Substitutions in an antibody Fv against a topoisomerase zinc finger protein

The starting design was an antibody Fv for which the prediction found no confident resting place on its target, a DNA topoisomerase type IA zinc finger domain-containing protein from Bacilli. All structures and binding effects described here were computed, and none was measured.

Target sequence: MIGTCPKCQHHIVDKGEFLGCDNYPECKFTLPKKWSGKTIPKKNIQELLEKGTTSEIKGFKSKKGKNFNAKLKIVENRVTFDFDK

Starting design: VH: EVQLQESGPSLVKPSQTLSLTCSVTGDSITYLLRSWIRKFPGNKLEYMGYIDSDGKKKYHPSLKSRISITRDTSKNQHYLQLSSVTTEDTATYYCANAAFVYWGEGTLVTVSA VL: DIVLTQSPATLSVTPGDSVSLSCRASQSVSKYLHWYQQKSHESPRLLIKYASQSSSGIPSRFSGSGSGTDFTLSINSVETEDFGMYFCQQTTNFPFTFGGGTKLEIK

Computed backbone of the complex, before any changes:
């Protein structure tokens, strides 16, 4: 049990390859376990589910292999990088 | 920091429509679903319903004929309307996010002649 | 609707006492039972989620236990800031319902 579904307030559970709502198929909300090749720490998954955004996560890699740090957010039920200050 | 603030009239006459606004700062109402909850005199809490990030709504069955939850994403606000109110609708009204981590301060609405 | 019955309705204690608050569900809610604190003139504060998981920033003296229909919130060594109302909530089935509350007050 990972946390509360941000779309229907049922529960987010581990579906193996991804995290998904246990109210499927009525609710089709999912989260990836990895973003930009990095496994998202459980703490940050919980922040996404509770607040819609994370604290800064270290150690993402760009397509050219450069390390960078960033926050994540949920926009329209999808994970994206949050570069806003 | 995320802040939620309810606003609207504190006094409403019976048979009128109760209308409240939840203004959100530090967060987008499109990230997570948005809920309305009320607390009656005597400390009874009732989950009234929600509007999700896609605009889909779900209402407590006892309120379904009288309740409307809407939003304006450009203003980062969501709204509660409750029609045909009676004195039984006197309560403190709260808005909250999906995980109930962020709540507004609450606004007391009294329904009285 | 799932009915949550909290007991006792009022609990009078001296700071330093340890207490337990009960929440009983009319049917199984598995572990989808949450606890809130509400102090005078404040909004509800999530203390315990999923029966036993502490919410962020909650003092360790608060703990939760139970599954199915019987749940307990425990406060080890009550502090003066703990006085107020405590509510349980289930999120197994919509409409999500709250218990009637337990008032924790100074003896």
């Amino acid at each position: 049990m990972i946390g509360t579904c941000p779309k229907c307030q049922h529960h987010i559970v581990d579906k193996g390859e991804f995290l998904g709502c246990d109210n499927y198929p009525e609710c089709k909300f999912t989260l990836p376990k990895k973003w930009s090749g990095k496994t998202i720490p459980k703490k940050n998954i919980q922040e996404l589910l509770e607040k819609g955004t994370t604290s800064e996560i270290k150690g993402f890699k760009s397509k050219k292999g450069k390390n960078f740090n960033a926050k994540l957010k949920i926009v329209e039920n999808r994970v994206t990088f949050d570069f806003d200050k | 920091e995320v802040q939620l603030q309810e606003s609207g009239p504190s006094l409403v006459k019976p048979s009128q429509t109760l209308s409240l606004t939840c203004s959100v700062t530090g967060d987008s109402i499109t990230y997570l679903l948005r809920s309305w909850i009320r607390k009656f005199p005597g400390n009874k809490l009732e989950y009234m319903g929600y509007i999700d990030s896609d605009g889909k709504k779900k209402y407590h069955p006892s309120l379904k004929s009288r309740i409307s939850i809407t939003r304006d994403t450009s203003k980062n606000q969501h709204y509660l309307q409750l029609s045909s109110v009676t004195t039984e609708d006197t309560a403190t009204y709260y808005c909250a996010n999906a995980a109930f981590v962020y709540w507004g301060e609450g606004t007391l609405v009294t329904v009285s002649a | 609707d799932i009915v949550l019955t909290q007991s006792p309705a009022t609990l009078s204690v001296t700071p330093g006492d340890s207490v337990s608050l009960s929440c009983r569900a009319s049917q199984s809610v598995s572990k989808y039972l949450h606890w809130y604190q509400q102090k005078s003139h404040e909004s509800p504060r999530l203390l315990i989620k999923y029966a036993s998981q502490s919410s962020s920033g909650i003092p360790s003296r608060f703990s939760g236990s139970g599954s199915g229909t019987d749940f307990t919130l425990s406060i080890n060594s009550v502090e003066t800031e703990d006085f107020g109302m405590y509510f349980c909530q289930q999120t197994t089935n919509f409409p999500f319902t709250f218990g009637g509350g337990t008032k924790l007050e100074i003896k």

Binder residues carry H: or L: for the heavy or light chain and are numbered sequentially along each chain; unprefixed residues belong to the target. Each variant was built on the baseline, the best design up to that point, and compared with it.

1. The first variant combined H:A99R in CDR-H3 with L:K49G in the framework, neither site having defined contacts. It came out behind in the prediction and was dropped. There was still no reliable pose from which to read a cause.

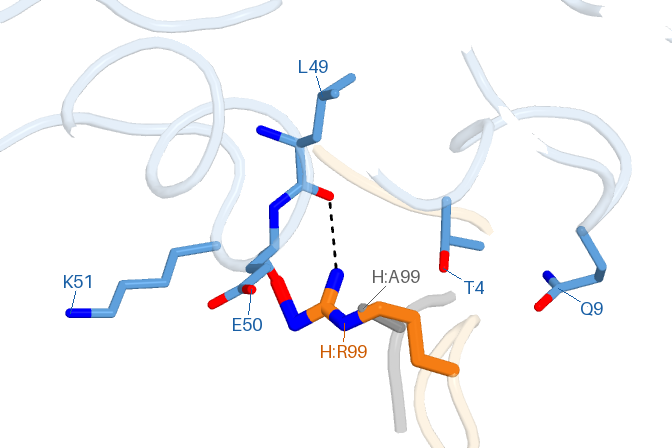
H:A99R near target Q9, E50 and K51, with the old side chain gray, the new one orange and target residues blue. Only one of the repeated predictions is pictured each time, with dashes for its possible hydrogen bonds; the description keeps to bonds found in a majority of the models.

2. H:Y31D and H:L33P in CDR-H1 went in with L:T91M in CDR-L3, again at sites without known partners. The calculation disfavored the set. Its placement remained uncertain, so no structural explanation was available, and the starting design stayed the baseline.

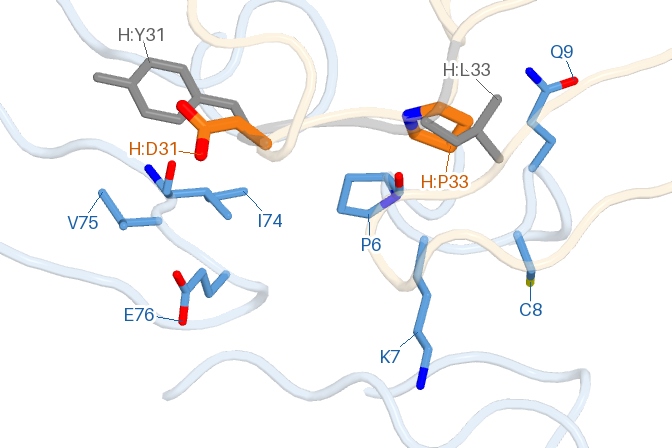
H:L33P and H:Y31D with target P6, K7, C8 and I74.

3. L:F96L shrank a CDR-L3 side chain that had no assigned contacts. By the model, this variant was far more likely to bind, and it became the baseline. The Fv now had a defined pose, but the leucine only grazed Q9, too little to explain the gain. A smaller residue may have let the surrounding loops settle against the target.

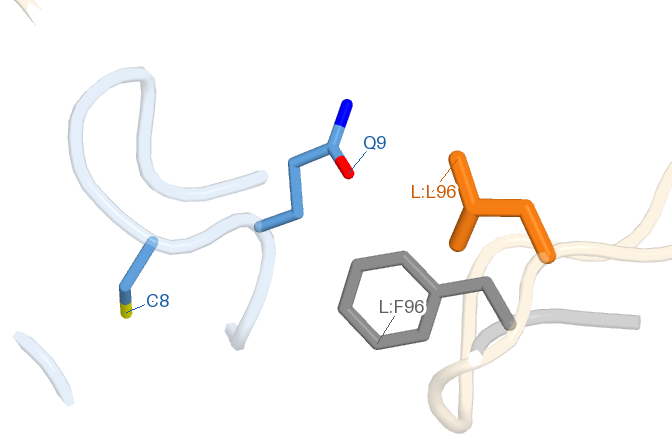
L:F96L beside target C8 and Q9.

4. L:Y50V and L:L96M came next. The CDR-L2 tyrosine had lain against M1 and G3 and hydrogen-bonded to the T4 backbone, while the leucine had brushed Q9. The pair was predicted to be damaging and was not kept. Methionine packed on Q9, but valine reached only M1, and H:Y50 left C8. The thinner packing may have contributed.

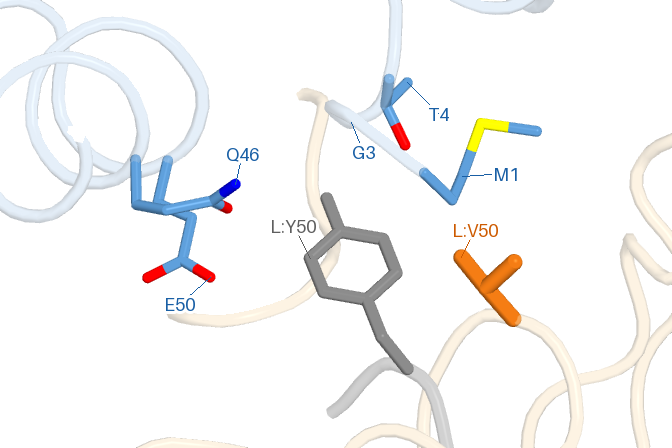
L:Y50V with target M1, G3 and T4.

5. H:A99D replaced an alanine resting on E50, and L:T91N a threonine whose backbone bonded to H11. The variant came out behind in the prediction. Asparagine kept that bond and added packing, whereas aspartate put a negative charge close to E50. Repulsion was a plausible cause, though H:S53 and H:D54 also lost their bonds to N77.

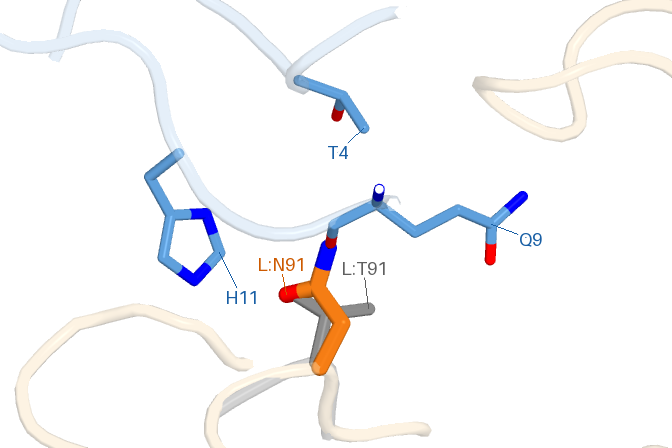
L:T91N near target Q9 and H11, with the old binder laid onto the new pose.

6. L:Y32K and L:Y50H exchanged the CDR-L1 tyrosine covering M1 and H11 and the CDR-L2 tyrosine at M1, G3 and T4. The model made this variant less likely to bind. Lysine formed a salt bridge with D22 and histidine bonded to H11, but both left M1, and the L:T91 backbone bond disappeared. The new polar contacts apparently did not repay those losses.

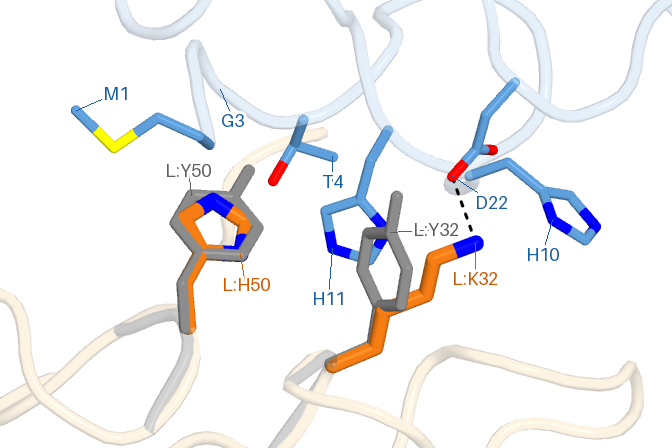
L:Y50H and L:Y32K near target M1, H11 and D22, with the old binder laid onto the new pose.

7. H:L32Y enlarged a CDR-H1 leucine that sat against P6, K51 and G52. It was predicted to be tolerated, with no real change, and the baseline stood. Tyrosine retained only P6, and H:L33 lost its packing there, while L:Y50 gained bonds to H11 and the G3 backbone. Gains and losses seemed to cancel.

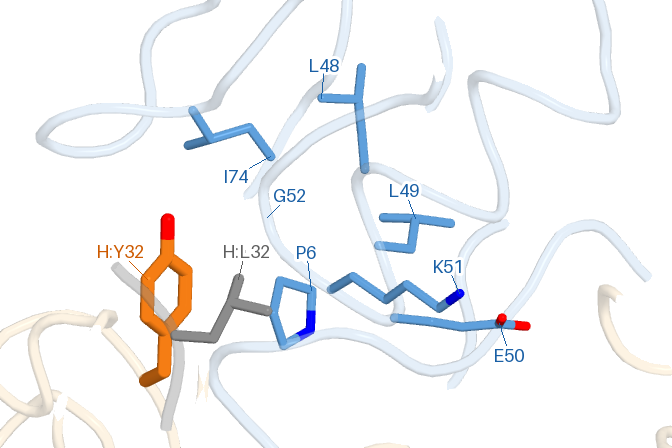
H:L32Y among target P6, K51 and G52.

8. H:A99S added a hydroxyl to the alanine against E50, and L:L96F restored phenylalanine where leucine had skimmed Q9. The calculation disfavored the combination. Serine bonded to the E50 backbone and phenylalanine packed on Q9 and H10, so the contacts did not explain the decline. The result did fit the earlier preference for leucine at L:96.

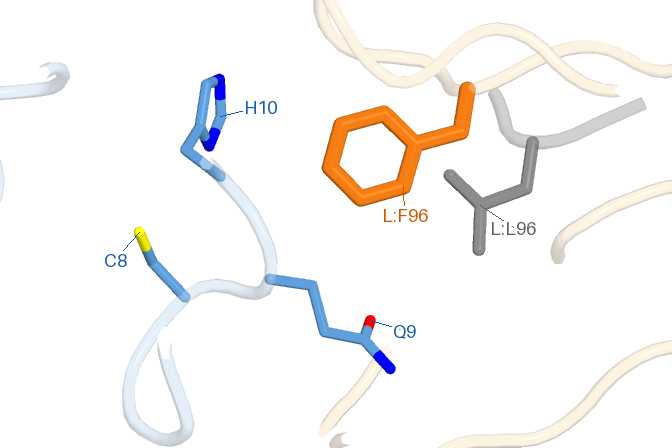
L:L96F with target C8, Q9 and H10.

9. This variant joined H:K58A, at a CDR-H2 site with no lasting contact, to L:Y50R at the tyrosine by M1, G3 and T4, and L:F94L at a CDR-L3 residue just reaching Q9. It came out behind in the prediction. Arginine held only M1, neither other new residue engaged the target, and H:L32 left K51. Several small losses may have added up.

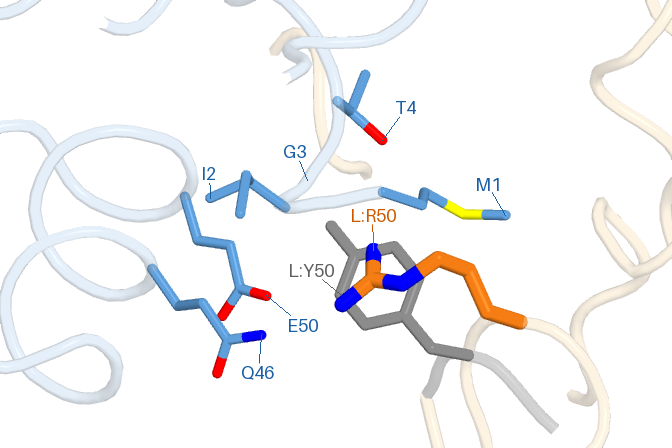
L:Y50R near target M1, G3 and T4.

10. H:D54E lengthened a CDR-H2 aspartate that formed a salt bridge with K7 and a hydrogen bond with N77; L:F94H replaced the phenylalanine at the edge of Q9. The pair was predicted to be advantageous and was carried forward. Glutamate preserved both interactions and packed on E76 and N77, while histidine bonded to the C8 backbone. H:T30 and H:Y50 also gained bonds to the target backbone, although H:L32 and H:L33 lost contacts with P6. Longer reach or the polar ring could each have helped.

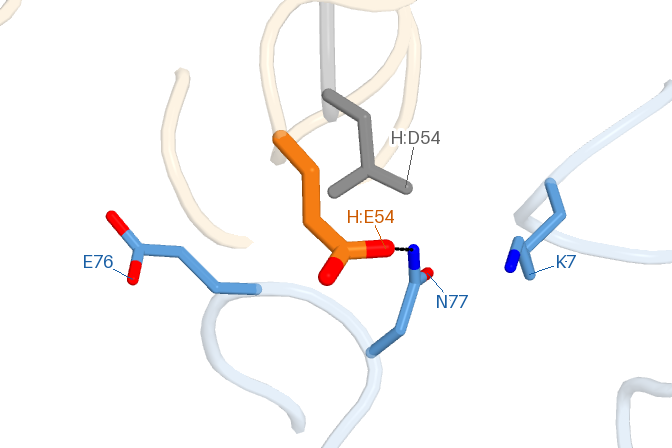
H:D54E with target K7, E76 and N77.

11. H:S28Y, H:L32Q and L:Y50L were made together. The CDR-H1 serine had no stable partner, the leucine touched K51, G52 and I74, and the tyrosine covered M1 and G3. By the model, the variant was far less likely to bind. H:Y28 found no partner, glutamine bonded to the K51 backbone, and L:L50 kept only M1. H:Y31 also left G52, suggesting that CDR-H1 had been unseated, but no single substitution could be blamed.

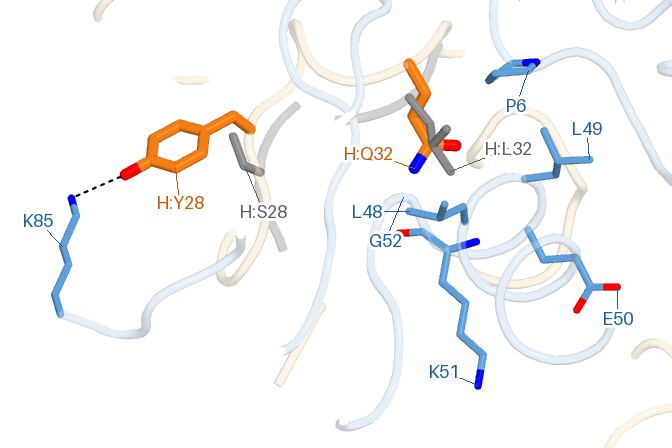
H:L32Q and H:S28Y with target P6, K51 and G52.

12. H:Y50V removed a CDR-H2 ring that packed on C8 and bonded to the K7 backbone, H:E54K reversed the charge paired with K7, and H:F100V trimmed a CDR-H3 residue grazing Q9. The calculation strongly disfavored them. The valines made little or no contact, lysine kept only E76, and H:L33 came off K7 and C8. Lost bulk and a positive charge near K7 were both plausible causes.

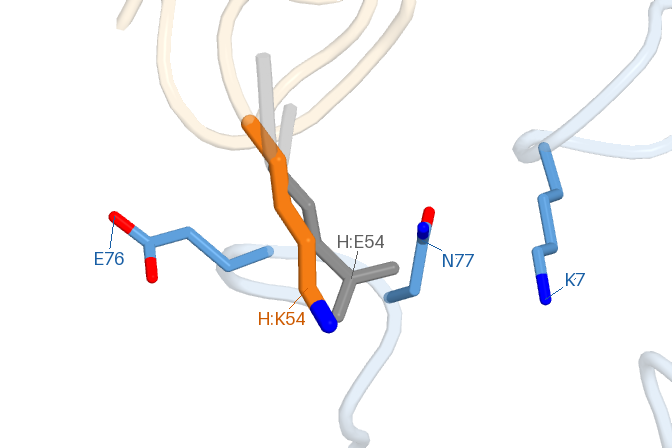
H:E54K near target K7, E76 and N77.

13. H:I29L, at a CDR-H1 site with no regular contact, was combined with H:L32Q at the leucine against K51, G52 and I74, and L:Y50L at the tyrosine over M1 and G3. The variant came out ahead in the prediction and became the baseline. H:L29 packed on K51, and glutamine lay on P6 and bonded to the L49 backbone; L:L50 made only glancing contacts. H:S28 gained a bond to the K51 backbone, and H:Y31 moved toward P6 and K7. Variant 11 shared the last two substitutions, so the difference lay in keeping H:S28, introducing H:L29, or both, probably through the seating of the loop.

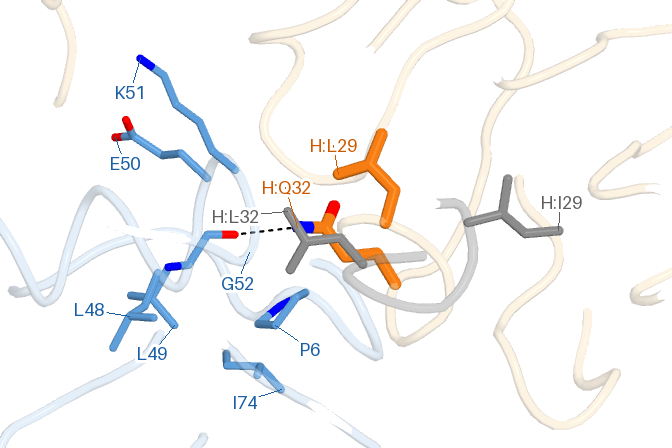
H:L32Q and H:I29L with target P6, L49 and K51.

14. H:L29I reverted the leucine on K51, H:S53P removed a CDR-H2 hydroxyl bonded to K7, and L:K31A shortened a CDR-L1 lysine lying on M1. The set was predicted to be damaging. Alanine still touched M1, proline merely packed on K7, and isoleucine lost K51. H:S28 and H:Y31 lost contacts too, consistent with leucine at H:29 helping to position the loop.

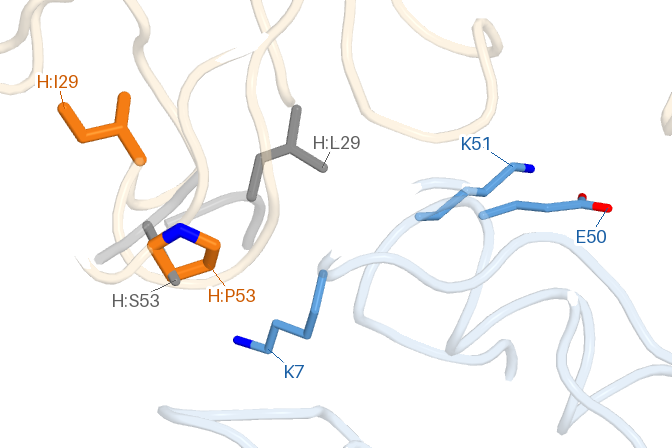
H:S53P and H:L29I near target K7, E50 and K51.

15. H:S28E replaced the serine bonded to the K51 backbone, and H:Q32T the glutamine spanning P6 and the L49 backbone. The variant fell far behind in the prediction. Neither new residue held a contact, and H:Y31 lost its hold on P6, K7 and L48. Threonine was probably too short, and glutamate, despite the nearby lysine, could not donate a hydrogen bond as serine could.

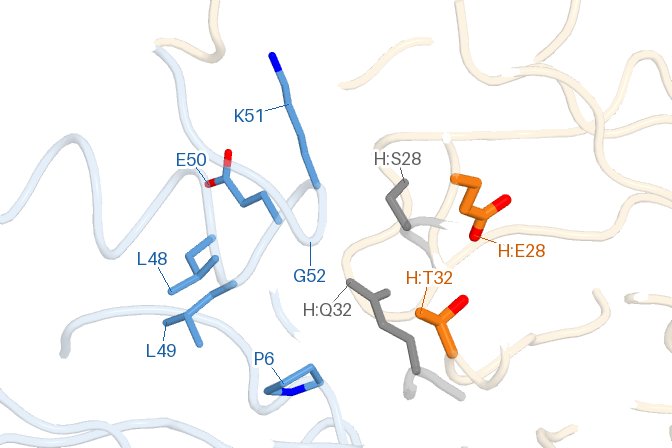
H:Q32T and H:S28E with target P6, L49 and K51.

16. H:Y31K was paired with H:S53I. The tyrosine had packed on P6, G52 and I74 and bonded to K7 and the L48 and G52 backbones; the serine had bonded to K7. Binding was far less likely, by the model. Lysine only skimmed the tyrosine's site, isoleucine packed on K7 without bonding, and neighboring CDR-H1 contacts with L49 and K51 vanished. Losing the broad ring and its hydroxyl was the likeliest cause, though it was not tested alone.

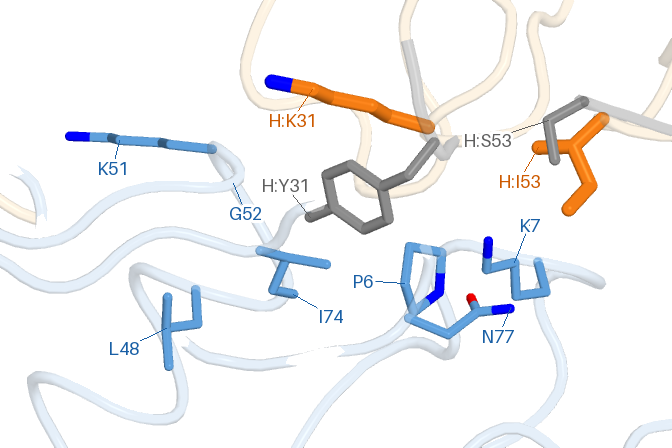
H:Y31K and H:S53I among target P6, K7, G52 and I74.

17. H:Y102H changed only the CDR-H3 tyrosine that lay against K51. The calculation strongly disfavored it. Histidine scarcely reached E50 and K51, while H:S28 and H:L29 also lost K51 and H:Y31 lost its bond to K7. The larger ring seemed to support the lysine in a position that CDR-H1 could use.

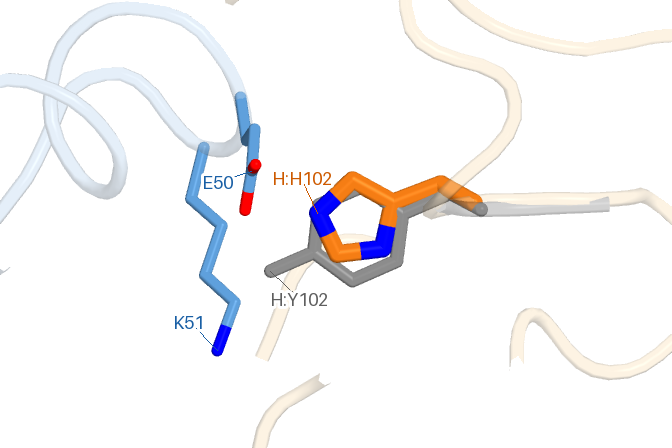
H:Y102H beside target E50 and K51.

18. H:N97F replaced a CDR-H3 asparagine bonded to the E50 backbone, and L:Y32E the tyrosine over M1 and H11. The pair was predicted to be severely damaging. Glutamate kept both partners and added a bond to H11, but phenylalanine found none, and CDR-H1 contacts with K51 and K7 were again lost. This pointed toward H:N97F without isolating it.

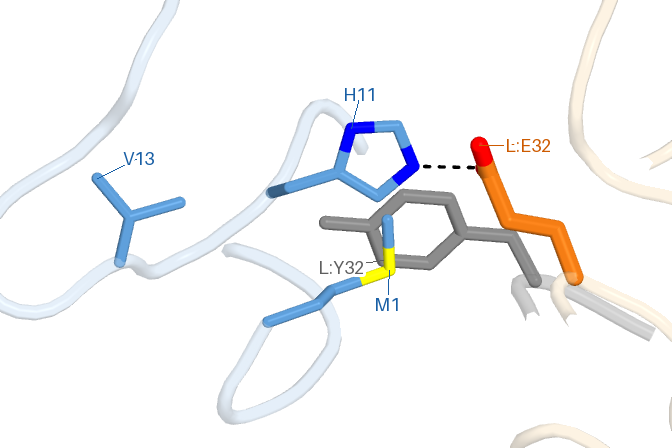
L:Y32E with target M1, H11 and V13.

The best design was variant 13, carrying H:I29L, H:L32Q, H:D54E, L:Y50L, L:F94H and L:F96L. It had a confidently predicted interface and was, by the model, far more likely to bind than the starting design.

Final design: VH: EVQLQESGPSLVKPSQTLSLTCSVTGDSLTYQLRSWIRKFPGNKLEYMGYIDSEGKKKYHPSLKSRISITRDTSKNQHYLQLSSVTTEDTATYYCANAAFVYWGEGTLVTVSA VL: DIVLTQSPATLSVTPGDSVSLSCRASQSVSKYLHWYQQKSHESPRLLIKLASQSSSGIPSRFSGSGSGTDFTLSINSVETEDFGMYFCQQTTNHPLTFGGGTKLEIK

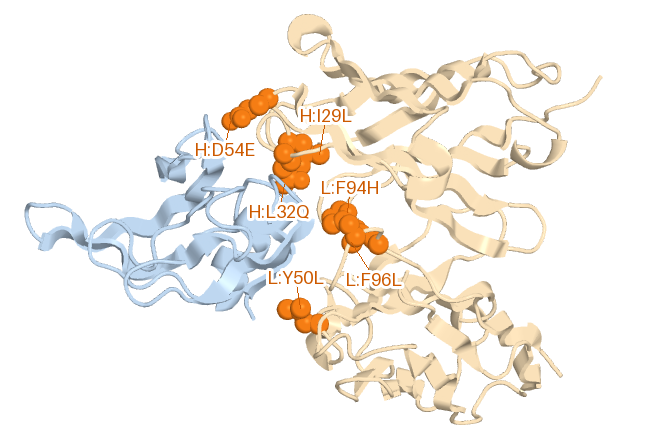
The whole final complex, with the target pale blue, the binder pale orange and side chains that differ from the start as orange spheres.

The predictions favored a binder that held both the target's P6 to Q9 segment and the helix end from L48 to K51. CDR-H1 bridged them, with a small hydrogen-bond donor at H:28, leucine at H:29, tyrosine at H:31, glutamine at H:32 and leucine at H:33. Tyrosine at H:102 against K51 had the clearest individual support among these helix contacts, alongside asparagine at H:97 and a small, uncharged residue at H:99 by E50. Around K7 to Q9, the preferred design had aromatics at H:47, H:50 and H:100, serine at H:53 and histidine at L:94, with leucine rather than phenylalanine at L:96. Glutamate was retained at H:54, although its salt bridge was absent from the final pose. On the light chain, L:Y32 covered M1 and H11, and L:K49 paired with E50.

The calculations argued against shrinking H:Y102 and, less directly because the substitutions came in groups, against losing H:Y31 or H:N97, enlarging H:S28, or placing like charges beside E50 or K7. Added contacts elsewhere did not rescue variants in which CDR-H1 lost its predicted hold on K51.